# Antibody substitutions against a YlxR family protein

The target is a YlxR family protein from Nitrospirota: MPEHPQRTCVSCRAKKGRAELLRLVVENGRLVYDRGKVLSGRGYHVCREKQCIDVLMRGKRLKKIFKVDVEVGSLEHLKELLISEEIT

The starting antibody Fv, numbered sequentially along each chain: VH: EVQLQQSGPGLVKPSQTLSLTCAISGDSISNSFSIWNWIRQSPSRGLEWLGRTRVSSKPDNDYAVSVKSRITINPDTSKNQFSLQLNSVTPEDTAVYYCARELIERNYVDYTLRTDVWGQGTMVTVSS VL: QAVVTQPASVSGSPGQSITISCTGTSSDVGRLNYVSWYQQHPGKAPKLIIYEVSKRPSGISYRFSGSKSGNTASLTISGLQAEDEANYYCSSQEGPRSFGGGTKVTVL

The predicted pose of the binder on its target:
């Protein structure tokens, strides 16, 4: 039986099980939180910790990680969504 | 209109394999916005999600931990169907089995998930 | 994964409003942002009536409404009718992956 593979947090580089990480997908220049792990495309993973999320939202890391410009509006929406999930 | 039609035997002996099929009309099994699920229901366990499959991307299949070692869900794109196999069944596997579609609807930078179409149900009894 | 708890039964008279709770633990607060509710009559498949806490699929009566406060999601049926007598299940966060134990609604 396949096991859930390890994934690397794009912010802190820690390796954790897939279920321990948030999955993000970039579509049409927009960063989307894949809360159900159901969206197609390449997944980028980040720890469920405010520190890791904040690092991700800084502009210089975005271009390195995603290789495209990400709409500022989608970053702001993502931040609000993750706050509503009470990520600690 | 999307409809799911189930088929398969209603009686299975202990230690054998339970096999069910769900035929899809009004949608394609390869639709990238549709996820295909199996769910069962018994008086002792209530509603219990078993697993899901999707043709287009990874991860393709997720299975419930409780059945992960015994379950297989297979899409069949040529017949527009998907199947459930549950190996080594016991009387605890006696339940009504449902297939269901989970629809992904996209908007701006978000999406919704809803399990909006269910098959009619198949009562499966595991008994010697 | 997320374990949610429902009352075993709720009853009301025709025309009244009733509320069914779906309670997680204190650590489940964020997961309850995605609660769905299903109605099931005897011998029938479950039917989706509310998703994402408060959204109604097309064709579902406005008498059904959903809300959430803290670690509790609620389904409210207003204007109770005999046809509302059924079992009701909540499902938290990850779509159909986790269901409550169900609540039998009786119309007196």
């Amino acid at each position: 039986m396949p096991e859930h593979p390890q994934r690397t947090c794009v912010s802190c580089r820690a390796k954790k099980g897939r279920a321990e990480l948030l999955r993000l997908v970039v579509e049409n220049g927009r960063l989307v939180y894949d809360r159900g792990k159901v969206l197609s495309g390449r997944g980028y993973h980040v720890c469920r910790e405010k520190q890791c999320i904040d690092v991700l939202m800084r502009g210089k890391r975005l271009k390195k990680i995603f290789k495209v410009d990400v709409e500022v509006g989608s970053l702001e929406h993502l931040k609000e969504l993750l706050i509503s999930e009470e990520i600690t | 209109e999307v409809q799911l039609q189930q088929s398969g035997p209603g009686l299975v002996k202990p230690s054998q394999t339970l096999s069910l099929t769900c035929a899809i009309s009004g949608d394609s099994i390869s639709n990238s916005f549709s996820i295909w699920n199996w769910i069962r229901q018994s008086p002792s366990r209530g509603l219990e999600w078993l697993g899901r499959t999707r043709v287009s991307s990874k991860p393709d299949n997720d299975y419930a931990v409780s059945v992960k070692s015994r379950i297989t869900i297979n899409p069949d794109t040529s017949k527009n169907q998907f199947s459930l196999q549950l190996n080594s069944v016991t009387p605890e596997d006696t339940a009504v089995y449902y297939c269901a579609r989970e629809l992904i609807e996209r908007n701006y930078v978000d999406y919704t998930l809803r399990t909006d179409v269910w098959g009619q149900g198949t009562m499966v009894t595991v008994s010697s | 994964q997320a374990v949610v708890t429902q009352p075993a039964s709720v009853s009301g008279s025709p025309g009244q409003s009733i509320t069914i709770s779906c309670t997680g633990t204190s650590s489940d607060v964020g997961r309850l942002n995605y609660v769905s509710w299903y109605q099931q009559h005897p011998g029938k498949a479950p039917k989706l009536i509310i998703y994402e806490v408060s959204k109604r699929p097309s064709g579902i009566s406005y008498r059904f409404s959903g809300s959430k406060s803290g670690n509790t999601a609620s389904l409210t049926i207003s204007g109770l009718q005999a046809e509302d007598e059924a079992n009701y299940y909540c499902s938290s966060q990850e779509g159909p992956r986790s269901f409550g134990g169900g609540t039998k609604v009786t119309v007196l």

Every structure and effect on binding described here is a computational prediction rather than a measurement.

## CDR-L1 and the VH loops

The first mutant carries VL G30R and VL Y34W, both in CDR-L1. Grafting them onto the starting design greatly improves its predicted grip on the target. The glycine only grazes target E85, whereas the arginine lies against target E86 and hydrogen-bonds to its backbone, despite also meeting the like-charged target R48. The tryptophan gives up the tyrosine's hydrogen bond to target E85 but stays against target R35. Both substitutions carry forward into the reference, the best design so far.

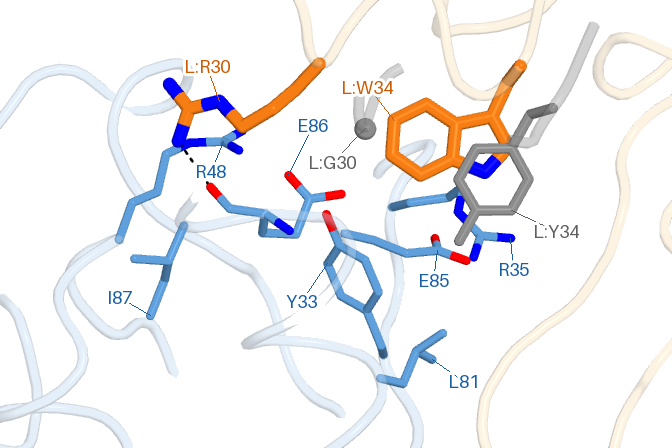
VL Y34W and G30R (old side chains gray, new orange) with target Y33, R35, R48, L81, E85, E86 and I87 (blue). In every panel, a dashed line is a polar contact in that particular model; the text follows the consensus of the predictions, so the two can differ.

Under VH I35R in CDR-H1 and VH S56R in CDR-H2, predicted binding is severely impaired. The isoleucine rests on target V38 and the serine brushes target S40, but the mutant cannot be placed reliably. Trading a hydrophobic contact for a bulky charge may hurt, though either arginine could be responsible.

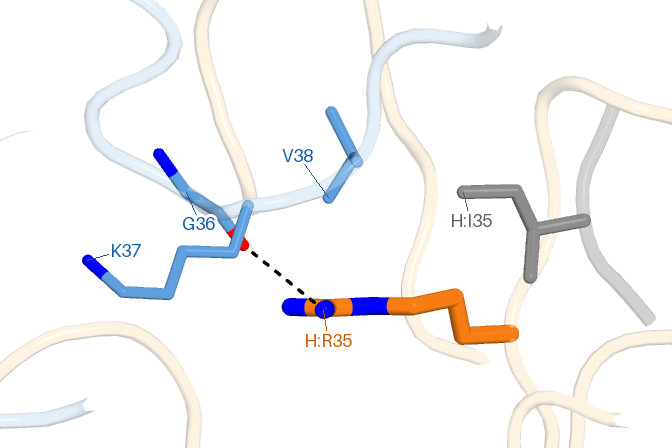
VH I35R with target G36, K37 and V38.

The reversion VL R30G ranks below the reference in modelled binding. Glycine loses the contacts with target R48 and E86, and VH I104 leaves target V38. Because VL W34 stays, this comparison shows that the arginine makes its own contribution.

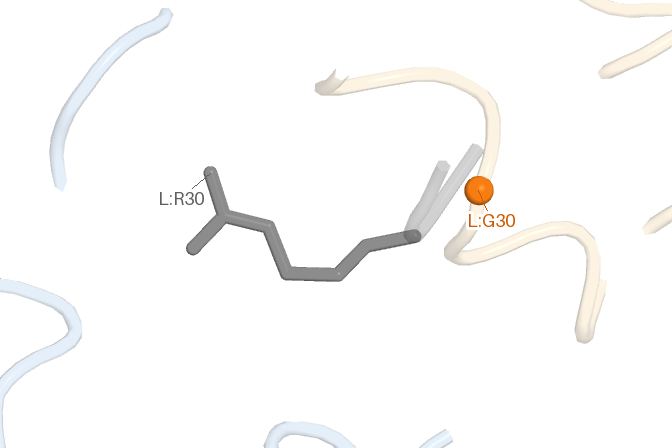
VL R30G, with the old binder laid onto the new pose.

For VH P59L in CDR-H2 with VH D110E in CDR-H3, the computed effect on binding is unfavorable. The leucine adds only glancing contact with target V38 and L39. The glutamate hydrogen-bonds to target H77, abandoning the aspartate's salt bridge to target R35 and its contact with target L81. That exchange may be costly, but neither substitution is tested alone.

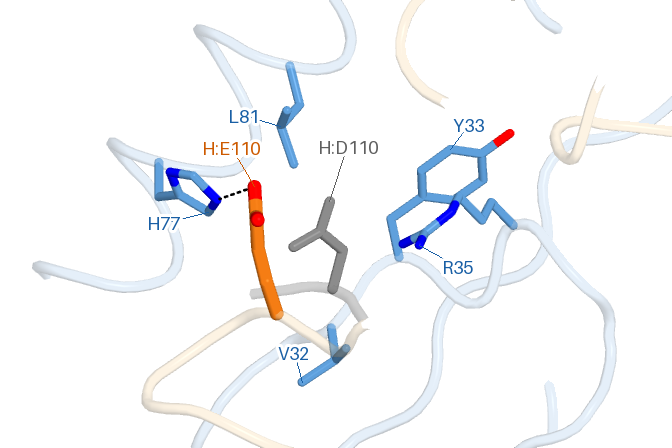
VH D110E with target V32, Y33, R35, H77 and L81.

Between the reference and a mutant with VH V109L and VL N33D, the better predicted binder is the reference, by far. The CDR-H3 valine nestles against target S74, H77 and L78, with a backbone hydrogen bond to target Y33, while the CDR-L1 asparagine skims target E85. The mutant finds no dependable binding position. Leucine might crowd the target helix, or aspartate might repel target E85.

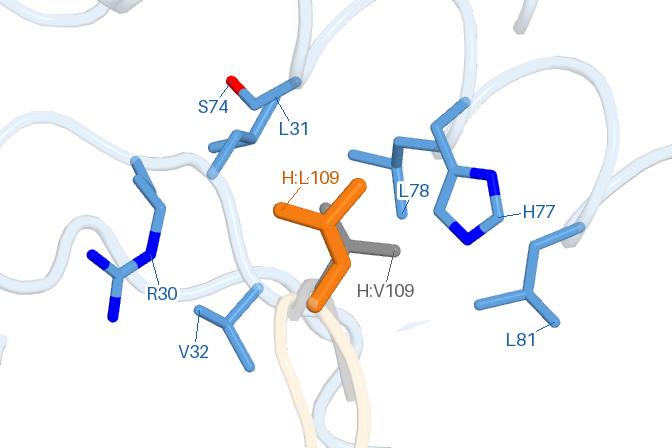
VH V109L with target R30, L31, V32, S74, H77, L78 and L81.

Introducing VH L113D into CDR-H3 greatly loosens the modelled grip. The leucine makes only light contact with target G36 and V38, yet the aspartate mutant yields no trustworthy complex. A carboxylate is costly to strip of water and probably suits this nonpolar neighborhood poorly.

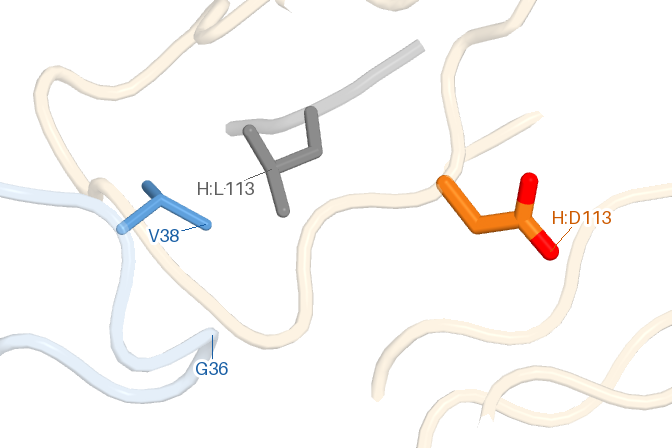
VH L113D laid onto the earlier pose, with target G36 and V38.

With VH Y111R, also in CDR-H3, expected binding is sharply impaired. The tyrosine lies across target D34, R35, V38 and L39, hydrogen-bonding to D34 and the backbone from R35 to K37. Arginine loses those bonds and forms a salt bridge with target E27, but comes close to target R30. The misplaced positive charge may outweigh the new bridge.

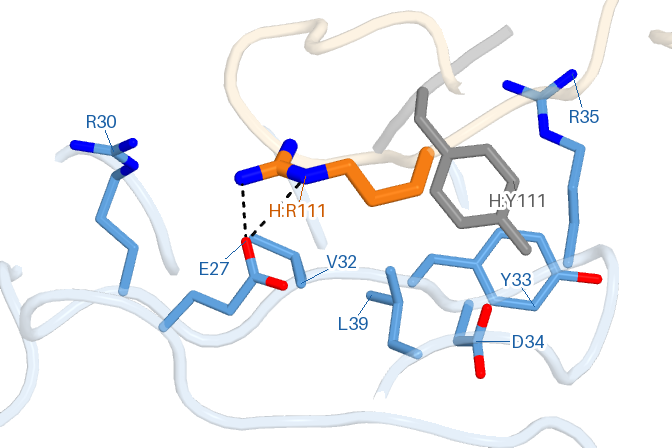
VH Y111R with target E27, R30, V32, Y33, D34, R35 and L39.

The prediction places VH S56A level with the reference. This CDR-H2 serine hardly reaches target S40, and alanine makes no lasting contact, so the hydroxyl seems dispensable. The reference keeps serine.

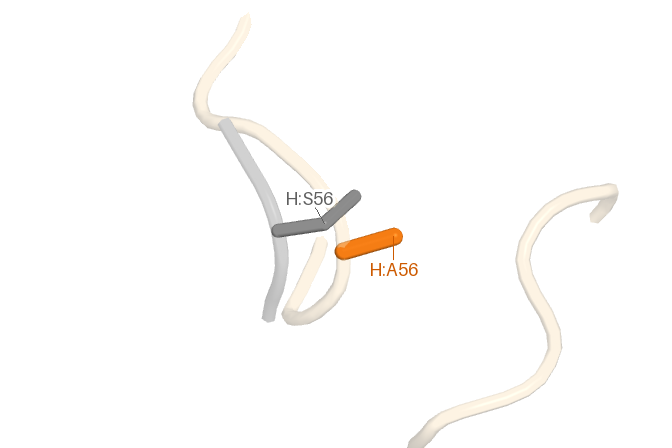
VH S56A, with the old binder laid onto the new pose.

For VL R30H, the computational call on binding is unfavorable. Like glycine, histidine fails to hold target R48 and E86, and a salt bridge regained between VH D62 and target R18 does not compensate. Arginine's long reach seems to be what matters.

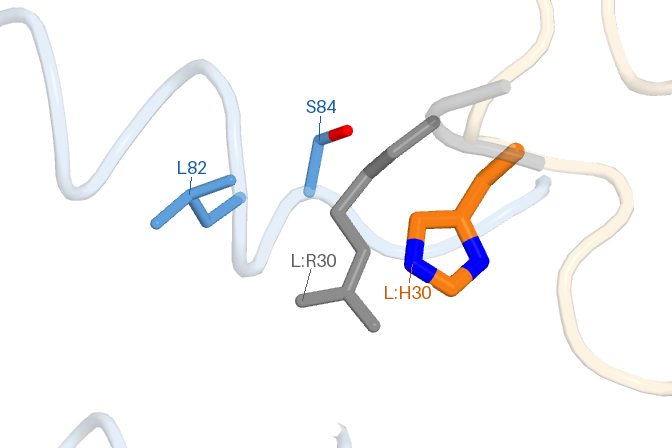
VL R30H with target L82 and S84, the old binder laid onto the new pose.

Of the reference and the VH L113V mutant, neither is predicted to bind better, so leucine stays. Valine drops the faint contacts with target G36 and V38, while VH R52 moves against V38. This suggests that aspartate's problem here is its charge more than the missing leucine.

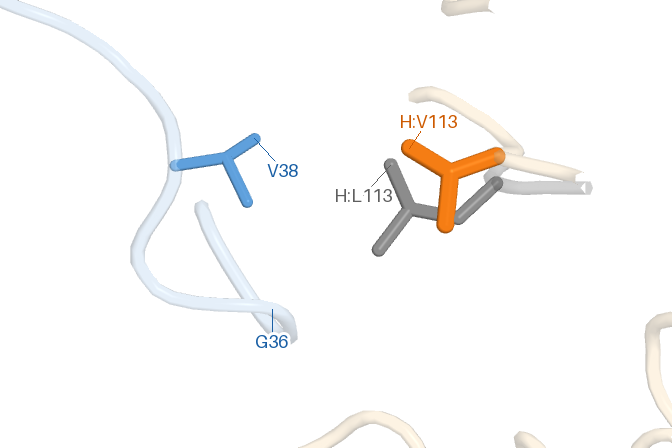
VH L113V with target G36 and V38.

Grafting VH R54P and VH Y111A onto the reference leaves its predicted grip about unchanged, and neither is kept. Proline removes a CDR-H2 hydrogen bond to the backbone of target V38. Alanine sheds the tyrosine's hydrogen bonds, but still touches target L39 and pairs its backbone with target Y33. The antibody shifts and VL N33 settles against target E85, which may compensate. A residue rich in contacts is not necessarily irreplaceable.

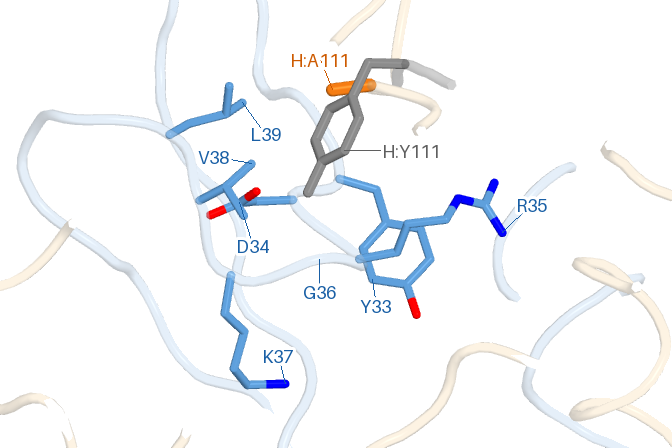
VH Y111A with target Y33 through L39.

## CDR-L3, CDR-L1 and CDR-H2

Under VL R97M in CDR-L3, predicted binding is improved, and this mutant becomes the reference. The arginine just brushes target G36, and methionine has no consistent partner, but nearby VL G95 gains a backbone hydrogen bond with target R35. Removing a positive charge near this basic stretch may help, although direct contacts do not explain the gain.

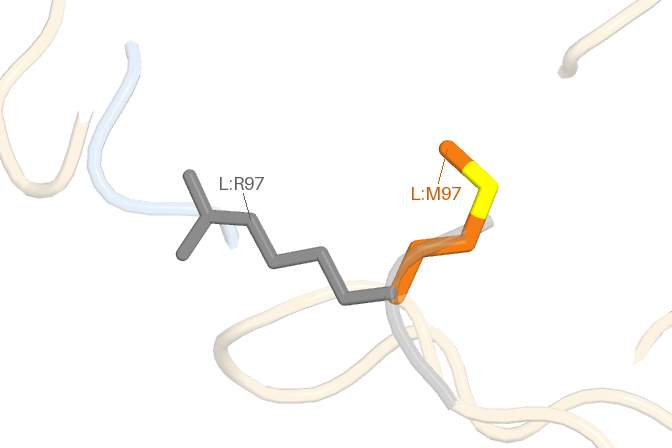
VL R97M, with the old binder laid onto the new pose.

Modelling puts VL W34V below the reference. The CDR-L1 tryptophan now spans target Y33, R35 and L81, whereas valine reaches only R35. The pose moves, and VH R52 and D110 lose their hydrogen bonds to target G36 and H77, respectively. The broad ring probably helps set the antibody's orientation.

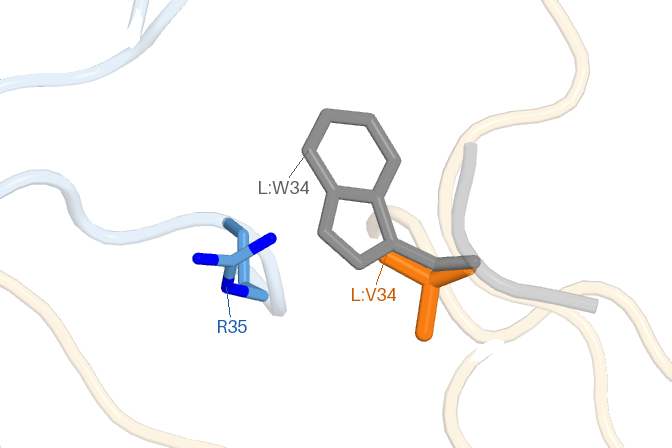
VL W34V with target R35, the old binder laid onto the new pose.

For VH R52Y in CDR-H2, the predicted effect on binding is neutral. Arginine hydrogen-bonds to the backbone of target G36; tyrosine instead bonds to that of target K37 and leans on target V38. Meanwhile VH I104 and Y111 lose contact with that valine, so gains and losses may cancel. Arginine stays.

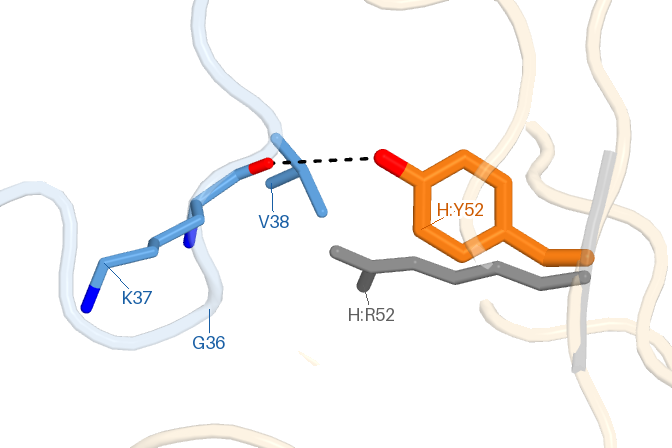
VH R52Y with target G36, K37 and V38.

Between the reference and VL D28E, the reference is much the better binder in the model. The CDR-L1 aspartate forms a salt bridge with target R48 that glutamate fails to keep. Hydrogen bonds from VL R30 to the backbone of target R48 and from VH D110 to target H77 also disappear. With charge unchanged, the extra methylene presumably spoils the geometry.

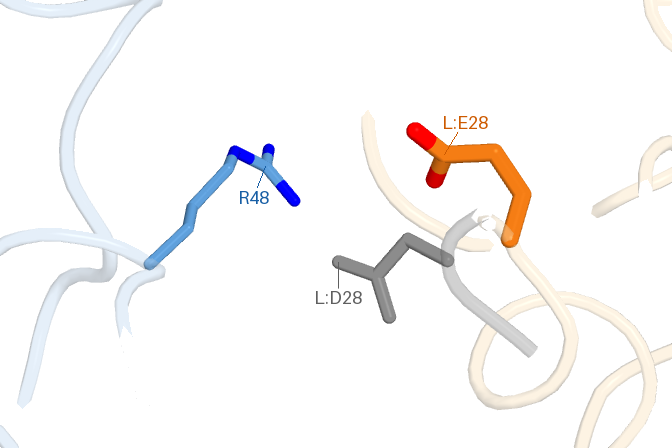
VL D28E with target R48.

Putting VH R52K into the reference loosens its computed grip. Lysine keeps both the positive charge and the hydrogen bond to the backbone of target G36, so the contacts leave this result unexplained.

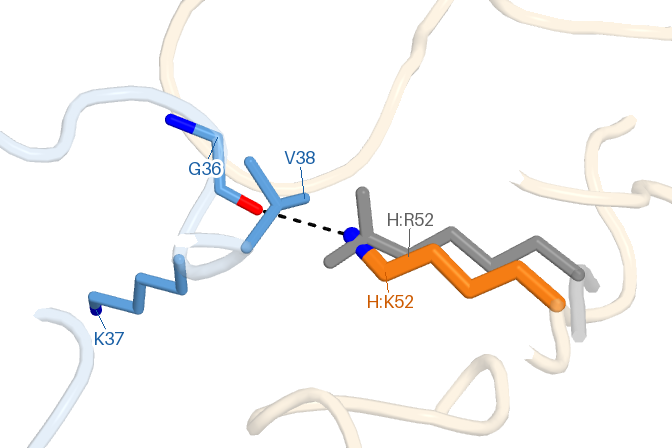
VH R52K with target G36, K37 and V38.

With VL Q93E in CDR-L3, expected binding is improved, and the substitution joins the reference. Both residues hydrogen-bond to target R35 through their backbone, and VL G95 loses its bond to that arginine. No new contact accounts for the gain, though longer-range attraction to this basic region is plausible.

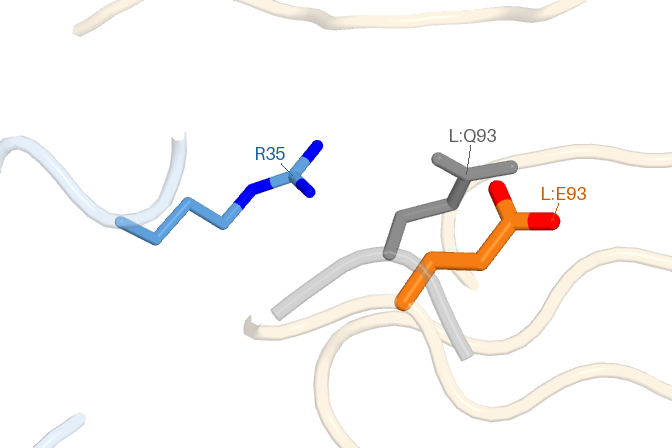
VL Q93E with target R35.

The neighboring substitution VL E94Q ranks far below the reference in predicted binding. Glutamate sits against target Y33, hydrogen-bonds to it and forms a salt bridge with target R48. Glutamine keeps only the hydrogen bond, and CDR-H3 loses contacts with target R30 and H77. Since the two side chains are similar in size, the lost charge is the likely cause.

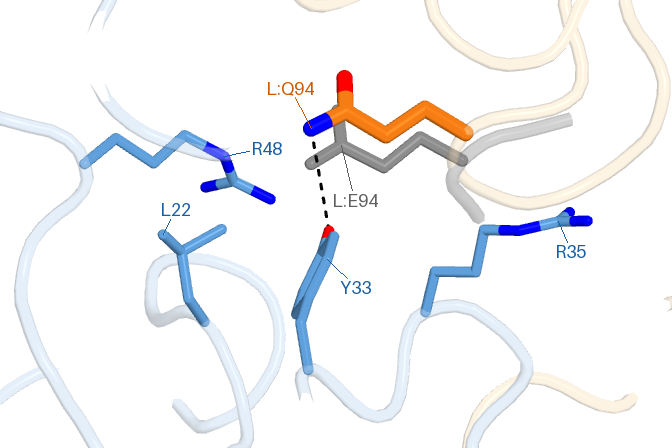
VL E94Q with target L22, Y33, R35 and R48.

## The whole interface

The best design carries VL G30R, Y34W, Q93E and R97M, with VH unchanged, and is predicted to bind far better than the start, through a confidently modelled interface.

Its sequence: VH: EVQLQQSGPGLVKPSQTLSLTCAISGDSISNSFSIWNWIRQSPSRGLEWLGRTRVSSKPDNDYAVSVKSRITINPDTSKNQFSLQLNSVTPEDTAVYYCARELIERNYVDYTLRTDVWGQGTMVTVSS VL: QAVVTQPASVSGSPGQSITISCTGTSSDVRRLNWVSWYQQHPGKAPKLIIYEVSKRPSGISYRFSGSKSGNTASLTISGLQAEDEANYYCSSEEGPMSFGGGTKVTVL

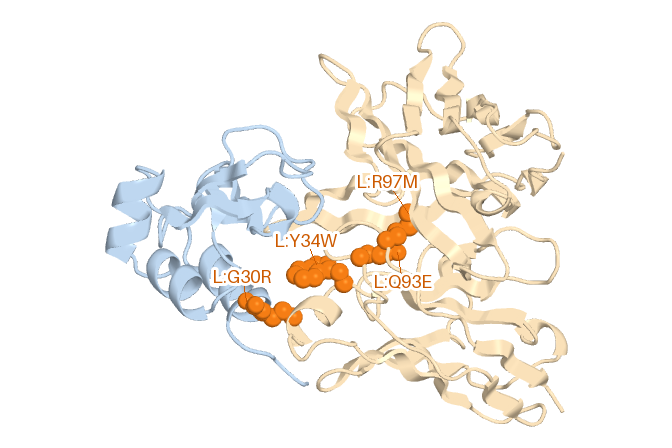
The final complex, with the target pale blue, the binder pale orange and the substituted side chains as orange spheres.

The predictions favor well-placed acids around target R48 and R35: the short aspartate at VL 28 and glutamates at VL 93 and 94, alongside the untested salt bridge from VL E52 to target R35. They also prefer neutral methionine to arginine at VL 97. VL 30 is an exception to the charge trend, favoring an arginine that in the final model reaches the backbone of target R48 and L82. VL 34 favors a broad aromatic ring across target Y33, R35 and L81.

VH supplies nonpolar contacts, with I35 and I104 against target V38 and V109 against target H77, and no VH substitution tried improves predicted binding. VH 52 accepts arginine or tyrosine, and VH 113 leucine or valine. The predictions argue against lysine at VH 52, arginine at VH 111 and aspartate at VH 113, and against shrinking VL R30 or W34, lengthening VL D28 or neutralizing VL E94.